Nanobody substitutions at the surface of an RteC domain-containing protein

The nanobody covers a helical face, a neighbouring strand and the surrounding loops of an RteC domain-containing protein from Dysgonomonadaceae. This surface mixes aromatic side chains with lysines and other polar groups. All structures and binding effects described here are computed, not measured.

Target sequence: MSKAIQMIDCAINFVKAENESNSHNKKNKKYSKYQWTADISNLVELAYAILESDCVNNGDAEIMAFVEFLGEMFNIKIGRCSDFYYKMRTKSGSRTAFLQKLIKALEARMDRDDEKRSN

Starting nanobody: QVQLVESGGGLAKPGGSLRLSCVATGTTVSNQDGGWYRQAPGKDRELVAEITGDGELDYADSVKGRFTISRDDAKNAVYLQMSDLKSEDTAVYYCNIEASERYGGRIDAYIYWGQGTRVTVSS

Predicted structure:
Amino acid sequence: MSKAIQMIDCAINFVKAENESNSHNKKNKKYSKYQWTADISNLVELAYAILESDCVNNGDAEIMAFVEFLGEMFNIKIGRCSDFYYKMRTKSGSRTAFLQKLIKALEARMDRDDEKRSN
Amino acid sequence: QVQLVESGGGLAKPGGSLRLSCVATGTTVSNQDGGWYRQAPGKDRELVAEITGDGELDYADSVKGRFTISRDDAKNAVYLQMSDLKSEDTAVYYCNIEASERYGGRIDAYIYWGQGTRVTVSS
């Protein structure tokens, strides 16, 4: 009994120390080496599209947390993402221009790679 | 602290004109996206006009040829010149600024909204 409790206390203290060290390291963490350099609305468009496809957490991911996560990966802090979504939704012309650009860019790469192999 | 103050709304007759002004403090409008939105009673807020940081313009189909958006960097303001007003232009008009600021290696992006100015077009 006494030794088992001491082992549990040691494990708890070890986990607490690791969490504090990880929190301190995250606080001091340098920025991601990947910087988003396109329009901020493009990142928001991508985030909404990903979540609407239900491919994250079986469709249970929340948009605000997901946008924050993506922003941190690309050194971006996005304020109220619903405002960016609202502006994107109300654009004249295409409301999904960035997604269409991504499709065309990827298809062009595949076409170049196919031509390289046939040559 | 960022504030956007709209002015220039009021009562107009069909075919009339109004000029809306949006003056920003606490941020600059130069090289930022600016825009005007409107909300009629019982409807969602909708885009009217937008001017991008590099000066590209976008208009709702319902106002093309009648409204003109512009930006004055020296006065730190965004304007909406409204001409040939129609009853369906009756709404509260809101300006916004999409501002991006660099803090070290991070870019912080925010959208700021004004409090609104009322436009009523009636015969």
């Amino acid at each position: 009994m006494s030794k088992a409790i001491q082992m549990i206390d040691c494990a708890i203290n070890f986990v607490k120390a690791e969490n504090e060290s990880n929190s301190h390291n995250k606080k001091n963490k340098k920025y991601s080496k990947y910087q988003w350099t396109a329009d901020i609305s493009n990142l928001v468009e991508l985030a909404y599209a990903i979540l609407e496809s239900d491919c994250v957490n079986n469709g249970d991911a929340e948009i605000m947390a997901f946008v924050e996560f993506l922003g941190e990966m690309f050194n971006i802090k996005i304020g109220r993402c619903s405002d960016f979504y609202y502006k994107m939704r109300t654009k004249s012309g295409s409301r999904t221009a960035f997604l269409q650009k991504l499709i065309k860019a990827l298809e062009a790469r595949m076409d170049r790679d196919d031509e390289k192999r046939s040559n | 602290q960022v504030q956007l103050v709209e002015s220039g709304g009021g009562l107009a007759k069909p075919g009339g004109s109004l000029r809306l002004s949006c003056v920003a403090t606490g941020t600059t409008v130069s090289n930022q996206d600016g825009g005007w939105y409107r909300q009629a009673p019982g409807k969602d807020r909708e885009l009217v006009a937008e001017i991008t940081g590099d000066g590209e313009l976008d208009y709702a189909d319902s106002v093309k040829g009648r409204f003109t958006i512009s930006r004055d960097d020296a006065k730190n303001a965004v304007y909406l010149q409204m001409s040939d007003l129609k009853s369906e232009d009756t709404a509260v008009y809101y300006c916004n600024i999409e501002a991006s600021e660099r803090y070290g290696g991070r870019i912080d992006a925010y959208i700021y909204w004004g409090q609104g100015t009322r436009v009523t077009v009636s015969s």

Numbering is sequential along each chain, and residues belong to the nanobody unless marked as the target's. At the start, the CDR3 backbone hydrogen bonds with target Asn75, Lys77 and Gly79, in and beside the strand. Framework and CDR3 side chains cover the helix spanning target Asp83 to Thr90, while CDR2 reaches target Lys87 and Ser92. Each variant is compared with the parent sequence, the best design up to that point.

Tyr110 to Arg, in CDR3, is predicted to stabilize the complex and is kept. Both side chains rest against target Gly79. The arginine lies near the like charge of target Arg80, and Glu98 loses its salt bridge to target Lys87, so the contacts do not explain the gain.

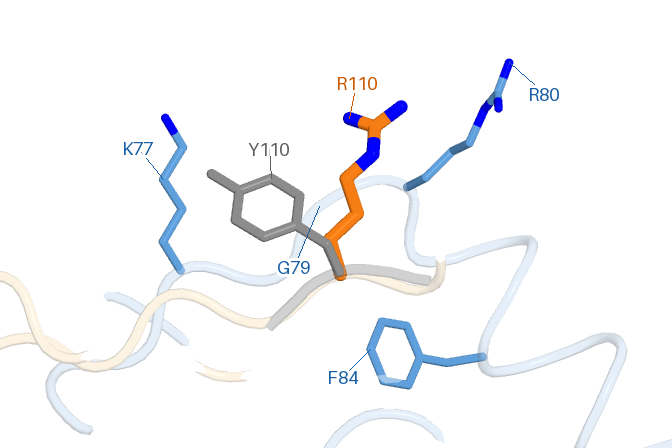
Tyr110 to Arg beside target Gly79 and Arg80, with the old side chain gray, the new one orange and target residues blue. Here and below, any dashes link polar atoms that lie close in one sampled model; a bond that most other predictions lack is treated as absent in the text.

Gly105 to Pro with Asp108 to Ser, both in CDR3, is a predicted loss. Proline trades a backbone hydrogen bond to target Tyr31 for packing, and serine scarcely reaches target Lys77. Arg106 also moves off that lysine and Arg110 leaves target Gly79, suggesting a looser fit along the strand.

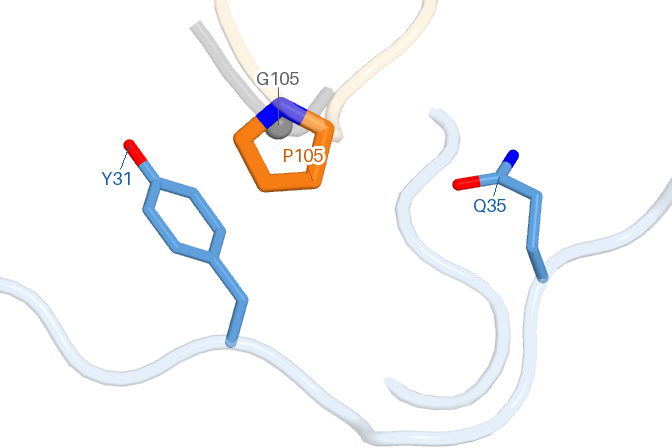
Gly105 to Pro beside target Tyr31 and Gln35.

The variant combining Arg106 to Leu and Asp108 to Gln is predicted to bind worse. Leucine stays against target Asn75 and Ile76 but gives up target Lys77, which glutamine still contacts. Neither substitution can be blamed individually.

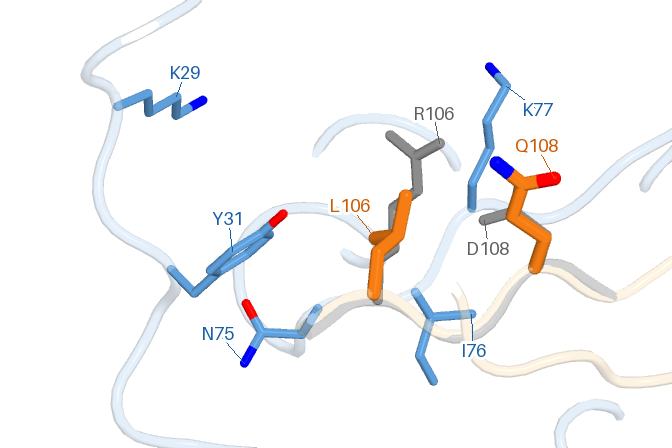
Arg106 to Leu and Asp108 to Gln near target Asn75, Ile76 and Lys77.

With Asp108 to Ser alone, the modelled interaction gets weaker. Serine still lies against target Lys77, but the nanobody shifts: Gly104 takes over the hydrogen bond from Gly105 to target Tyr31, and Arg106 leaves target Ile76. Serine could therefore account for the earlier loss alongside proline.

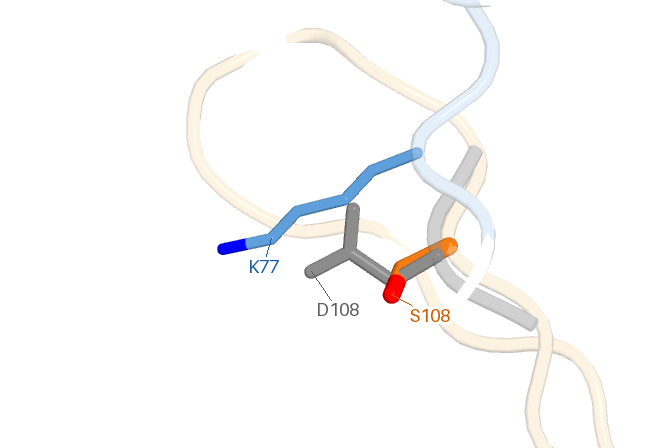
Asp108 to Ser beside target Lys77, with the old binder overlaid on the new pose.

Gly105 to Asp is predicted to destabilize the complex severely. The hydrogen bond to target Tyr31 gives way to a backbone bond with target Asn28 and packing against target Lys30. Arg106 loses target Ile76 and Lys77, so this part of CDR3 seems to be drawn away from the strand.

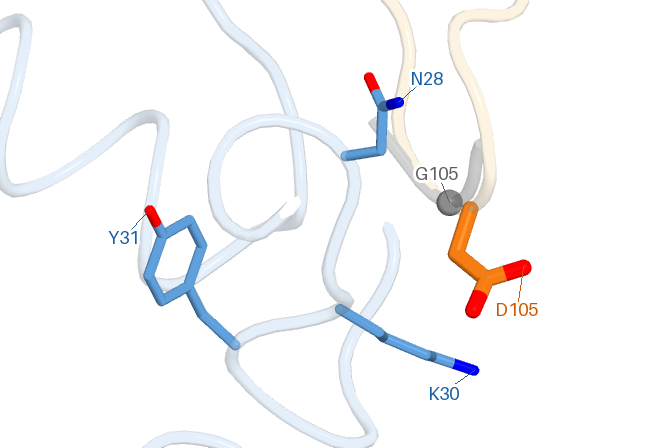
Gly105 to Asp among target Asn28, Lys30 and Tyr31.

Glu50 to Asp, in CDR2, together with Gly105 to Pro is predicted to be advantageous, and both enter the parent sequence. The shorter acid retains the salt bridge to target Lys87. Proline again exchanges the hydrogen bond to target Tyr31 for packing, while Arg106 withdraws from the strand. Proline may usefully stiffen the loop, but its contribution is not isolated.

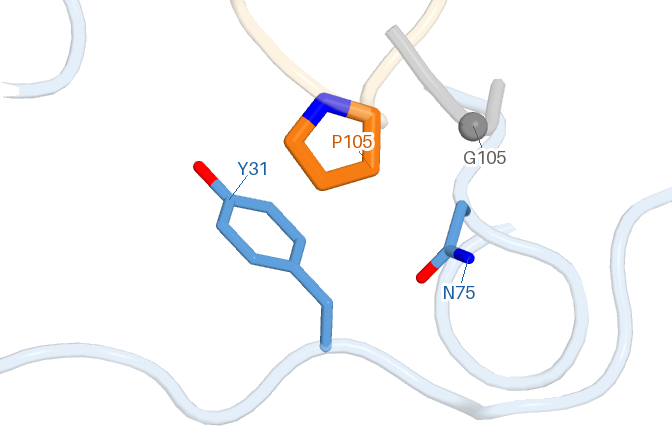
Gly105 to Pro beside target Tyr31 and Asn75.

Arg110 to Asp is predicted to be damaging. Aspartate keeps contact with target Gly79 and replaces packing against target Arg80 with a hydrogen bond to its backbone. It also sits near the like charge of target Asp83. The lost packing and this repulsion may outweigh the new bond.

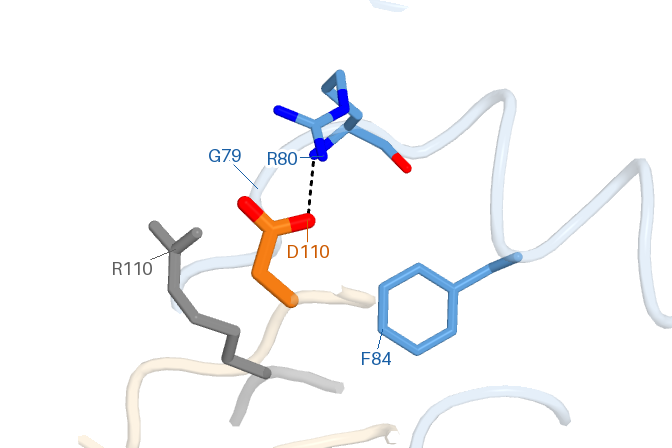
Arg110 to Asp near target Gly79, Arg80 and Phe84.

Reverting Arg110 to Tyr gives a large predicted loss. Tyrosine contacts target Gly79 but not target Arg80, and the nanobody changes position. As with aspartate, this suggests that arginine's packing is worth the nearby positive charge.

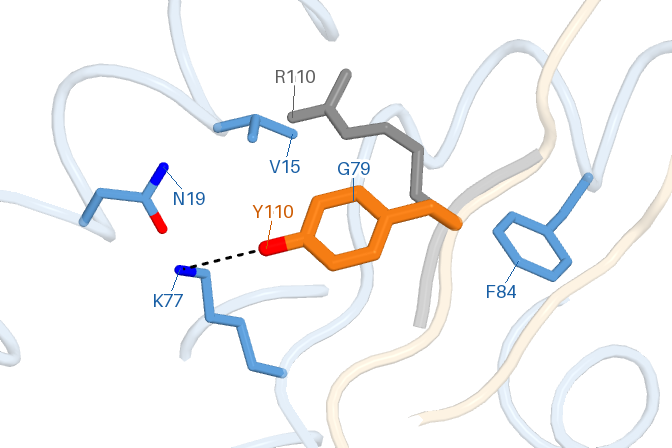
Arg110 to Tyr near target Lys77, Gly79 and Phe84, with the old binder overlaid on the new pose.

Tyr103 to Thr, in CDR3, with Arg110 to Glu weakens the modelled interaction. Position 103 loses only a marginal contact with target Tyr31. Glutamate gives up arginine's packing against target Gly79 and Arg80, making it the likelier cause, even as Arg106 regains target Asn75 and Lys77.

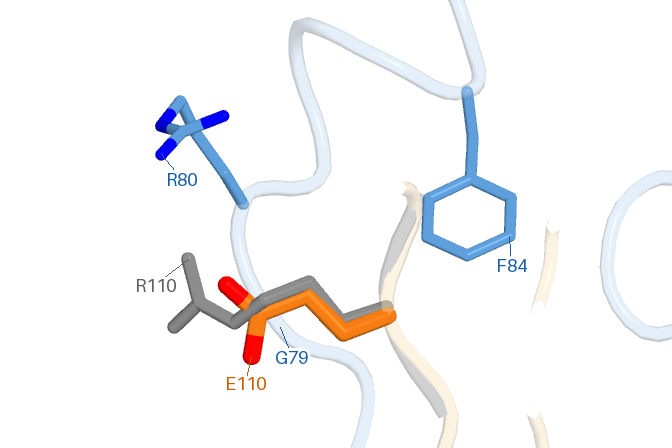
Arg110 to Glu near target Gly79, Arg80 and Phe84.

A variant carrying Arg106 to Leu and Arg110 to Glu is predicted to bind worse. Leucine settles against target Asn75 and Ile76, where arginine makes only glancing contacts. However, position 110 loses target Arg80 and Ile107 loses target Ile76, which may cancel any benefit.

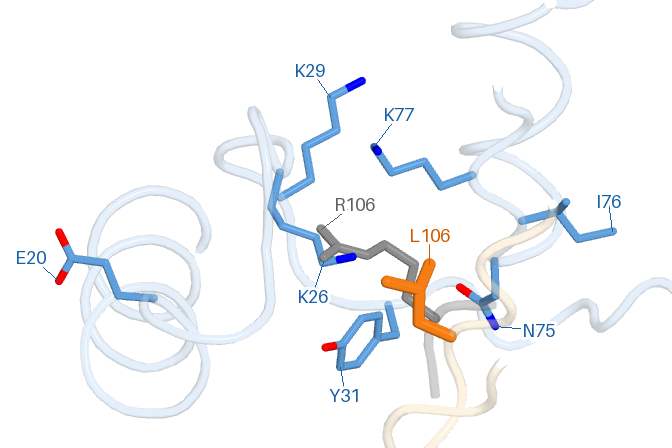
Arg106 to Leu near target Tyr31, Asn75, Ile76 and Lys77.

Together, Asp50 to Asn, Ser100 to Val, Tyr103 to Thr and Arg106 to Leu give a predicted gain, and all are carried forward. Asparagine replaces the salt bridge to target Lys87 with a hydrogen bond. Leucine turns glancing contacts with target Tyr31 and Asn75 into packing, although Ile107 slips off target Ile76. Positions 100 and 103 have little or no target contact before or after. A nonpolar side chain plausibly suits the tyrosine ring, but no single substitution can take the credit.

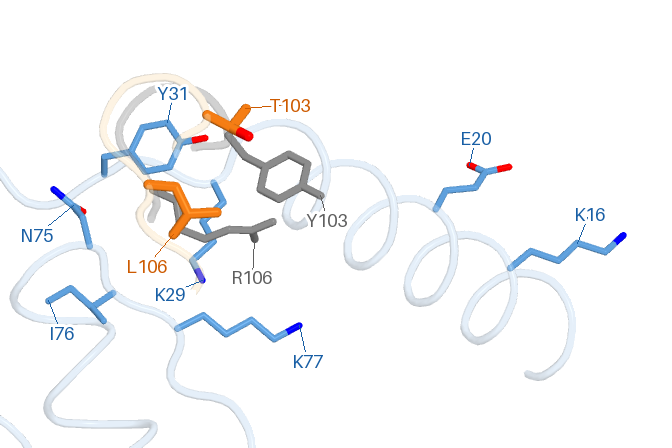
Arg106 to Leu and Tyr103 to Thr near target Lys29, Tyr31 and Asn75.

Val100 to Arg with Arg110 to Glu is predicted to be highly damaging. Arg100 reaches target Ile40, bringing a charged residue against a nonpolar one, while Glu110 only grazes target Gly79, Arg80 and Phe84. Both the mismatch and the lost packing may contribute.

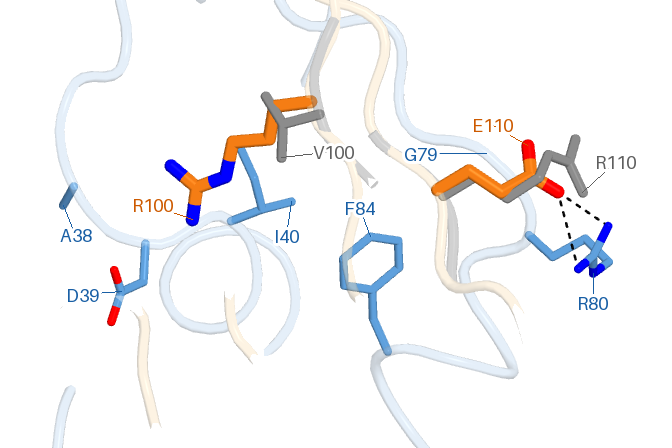
Val100 to Arg and Arg110 to Glu near target Ile40, Gly79 and Arg80.

Ala109 to Phe, in CDR3, is predicted to destabilize the complex. The residue keeps its backbone bonds and its contact with target Ile40, and adds target Ile76. Yet the nanobody shifts, Pro105 leaves target Tyr31, and Ile107 loses its backbone bond to target Asn75. The ring appears too bulky to fit without disturbing its neighbours.

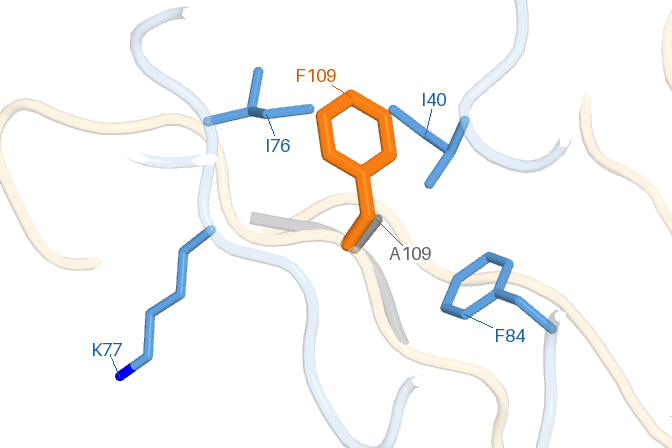
Ala109 to Phe among target Ile40, Ile76, Lys77 and Phe84.

With Asp58 to Ile, in CDR2, and Leu106 to Arg, the modelled interaction gets much weaker. Isoleucine cannot reproduce aspartate's hydrogen bonds to target Ser92. Bonds from Tyr37, Asn50 and Tyr59 to target Thr90, Lys87 and Ser92, respectively, also disappear. Arginine lies along the strand but close to the positive charges of target Lys29 and Lys77. The broken polar network may matter most, though the effects are not separated.

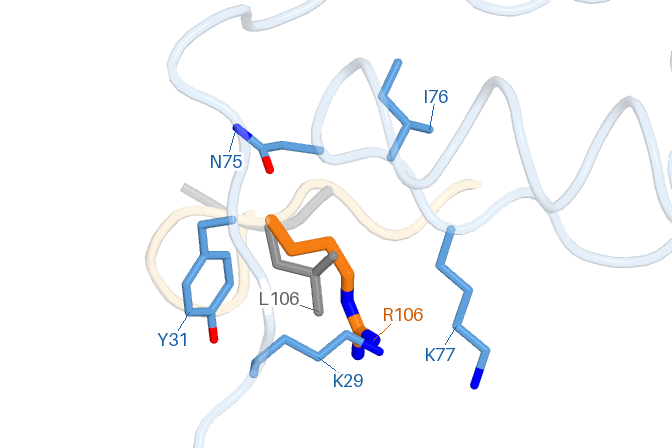
Leu106 to Arg near target Lys29, Asn75, Ile76 and Lys77.

Val100 to Ile with Asp108 to Leu is predicted to be tolerated, with no clear change, and the parent sequence stands. Isoleucine just brushes target Ile40, leucine takes aspartate's place against target Lys77, and Leu47 gains contact with target Lys91. A negative charge at position 108 seems dispensable in this background.

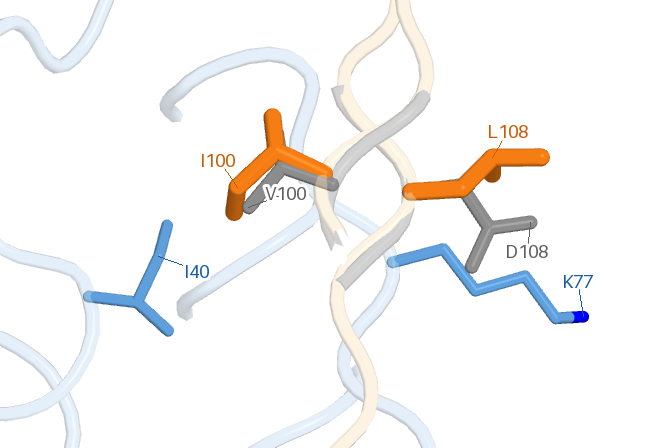
Val100 to Ile and Asp108 to Leu with target Ile40 and Lys77.

Asp108 to Asn leaves predicted binding about the same and is not adopted. The neutral amide makes only faint contact with target Lys77. Lost charge alone is thus unlikely to explain the serine result in the earlier parent sequence.

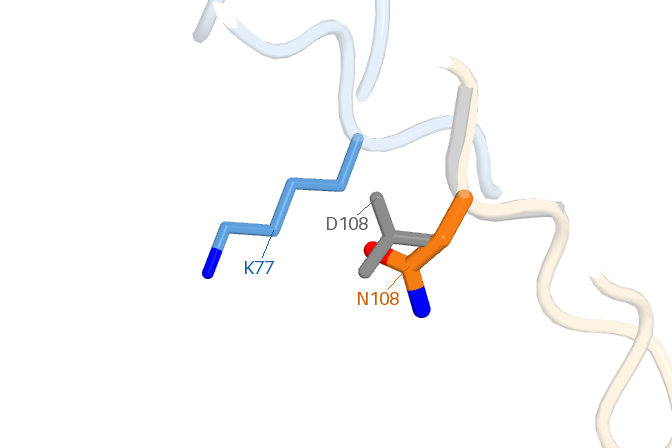
Asp108 to Asn beside target Lys77.

Asn96 to Thr, at the base of CDR3, with Leu106 to Glu is a predicted loss. Threonine gives up asparagine's hydrogen bond and most of its contact with target Lys87. Glutamate keeps target Tyr31, leaves target Asn75 and forms salt bridges with target Lys29 and Lys77. These new charge pairs apparently fail to compensate.

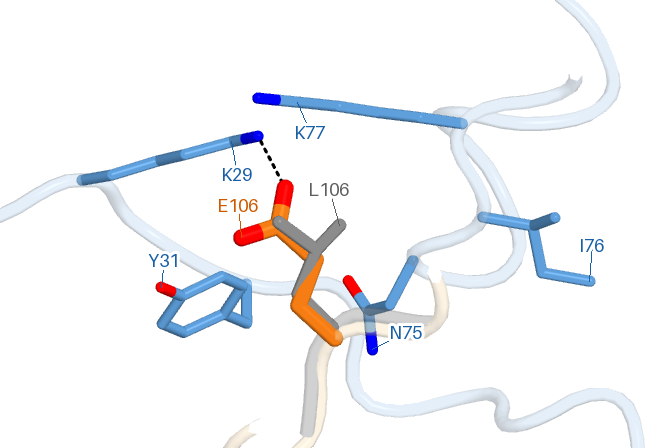
Leu106 to Glu near target Lys29, Tyr31 and Lys77.

The best design carries Glu50 to Asn, Ser100 to Val, Tyr103 to Thr, Gly105 to Pro, Arg106 to Leu and Tyr110 to Arg. It is predicted to bind far better than the starting nanobody, with a confidently modelled interface.

Final nanobody: QVQLVESGGGLAKPGGSLRLSCVATGTTVSNQDGGWYRQAPGKDRELVANITGDGELDYADSVKGRFTISRDDAKNAVYLQMSDLKSEDTAVYYCNIEAVERTGPLIDARIYWGQGTRVTVSS

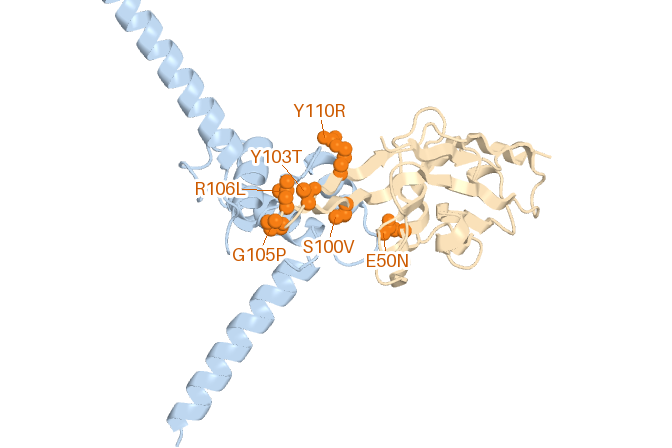
The whole final complex, with the target pale blue, the binder pale orange and side chains that differ from the start as orange spheres.

The predictions favor a binder whose backbone at Ile107 and Ala109 pairs with the target strand, with a small side chain at 109. Tyr37, Leu47, Ile111 and Trp113 supply aromatic and aliphatic cover for the target helix, although none is varied here. Polar side chains complete that face, with Asn50 and Asn96 bonding to target Lys87 and Asp58 to target Ser92. Proline at 105 and leucine at 106 appear to suit target Tyr31, though their support, like that for the polar positions, comes from combined substitutions. The clearest preference is for arginine at 110, against target Gly79 and Arg80, whereas position 108 accepts aspartate, asparagine or leucine in the final background.

The predictions disfavor acids or tyrosine at 110, aspartate at 105, a bulky ring at 109 and, in an earlier background, serine at 108. They also disfavor variants that remove hydrogen bonds to target Lys87 or Ser92. Overall, they favor preserving packing and hydrogen bonds over simply matching the target's positive charges with acids.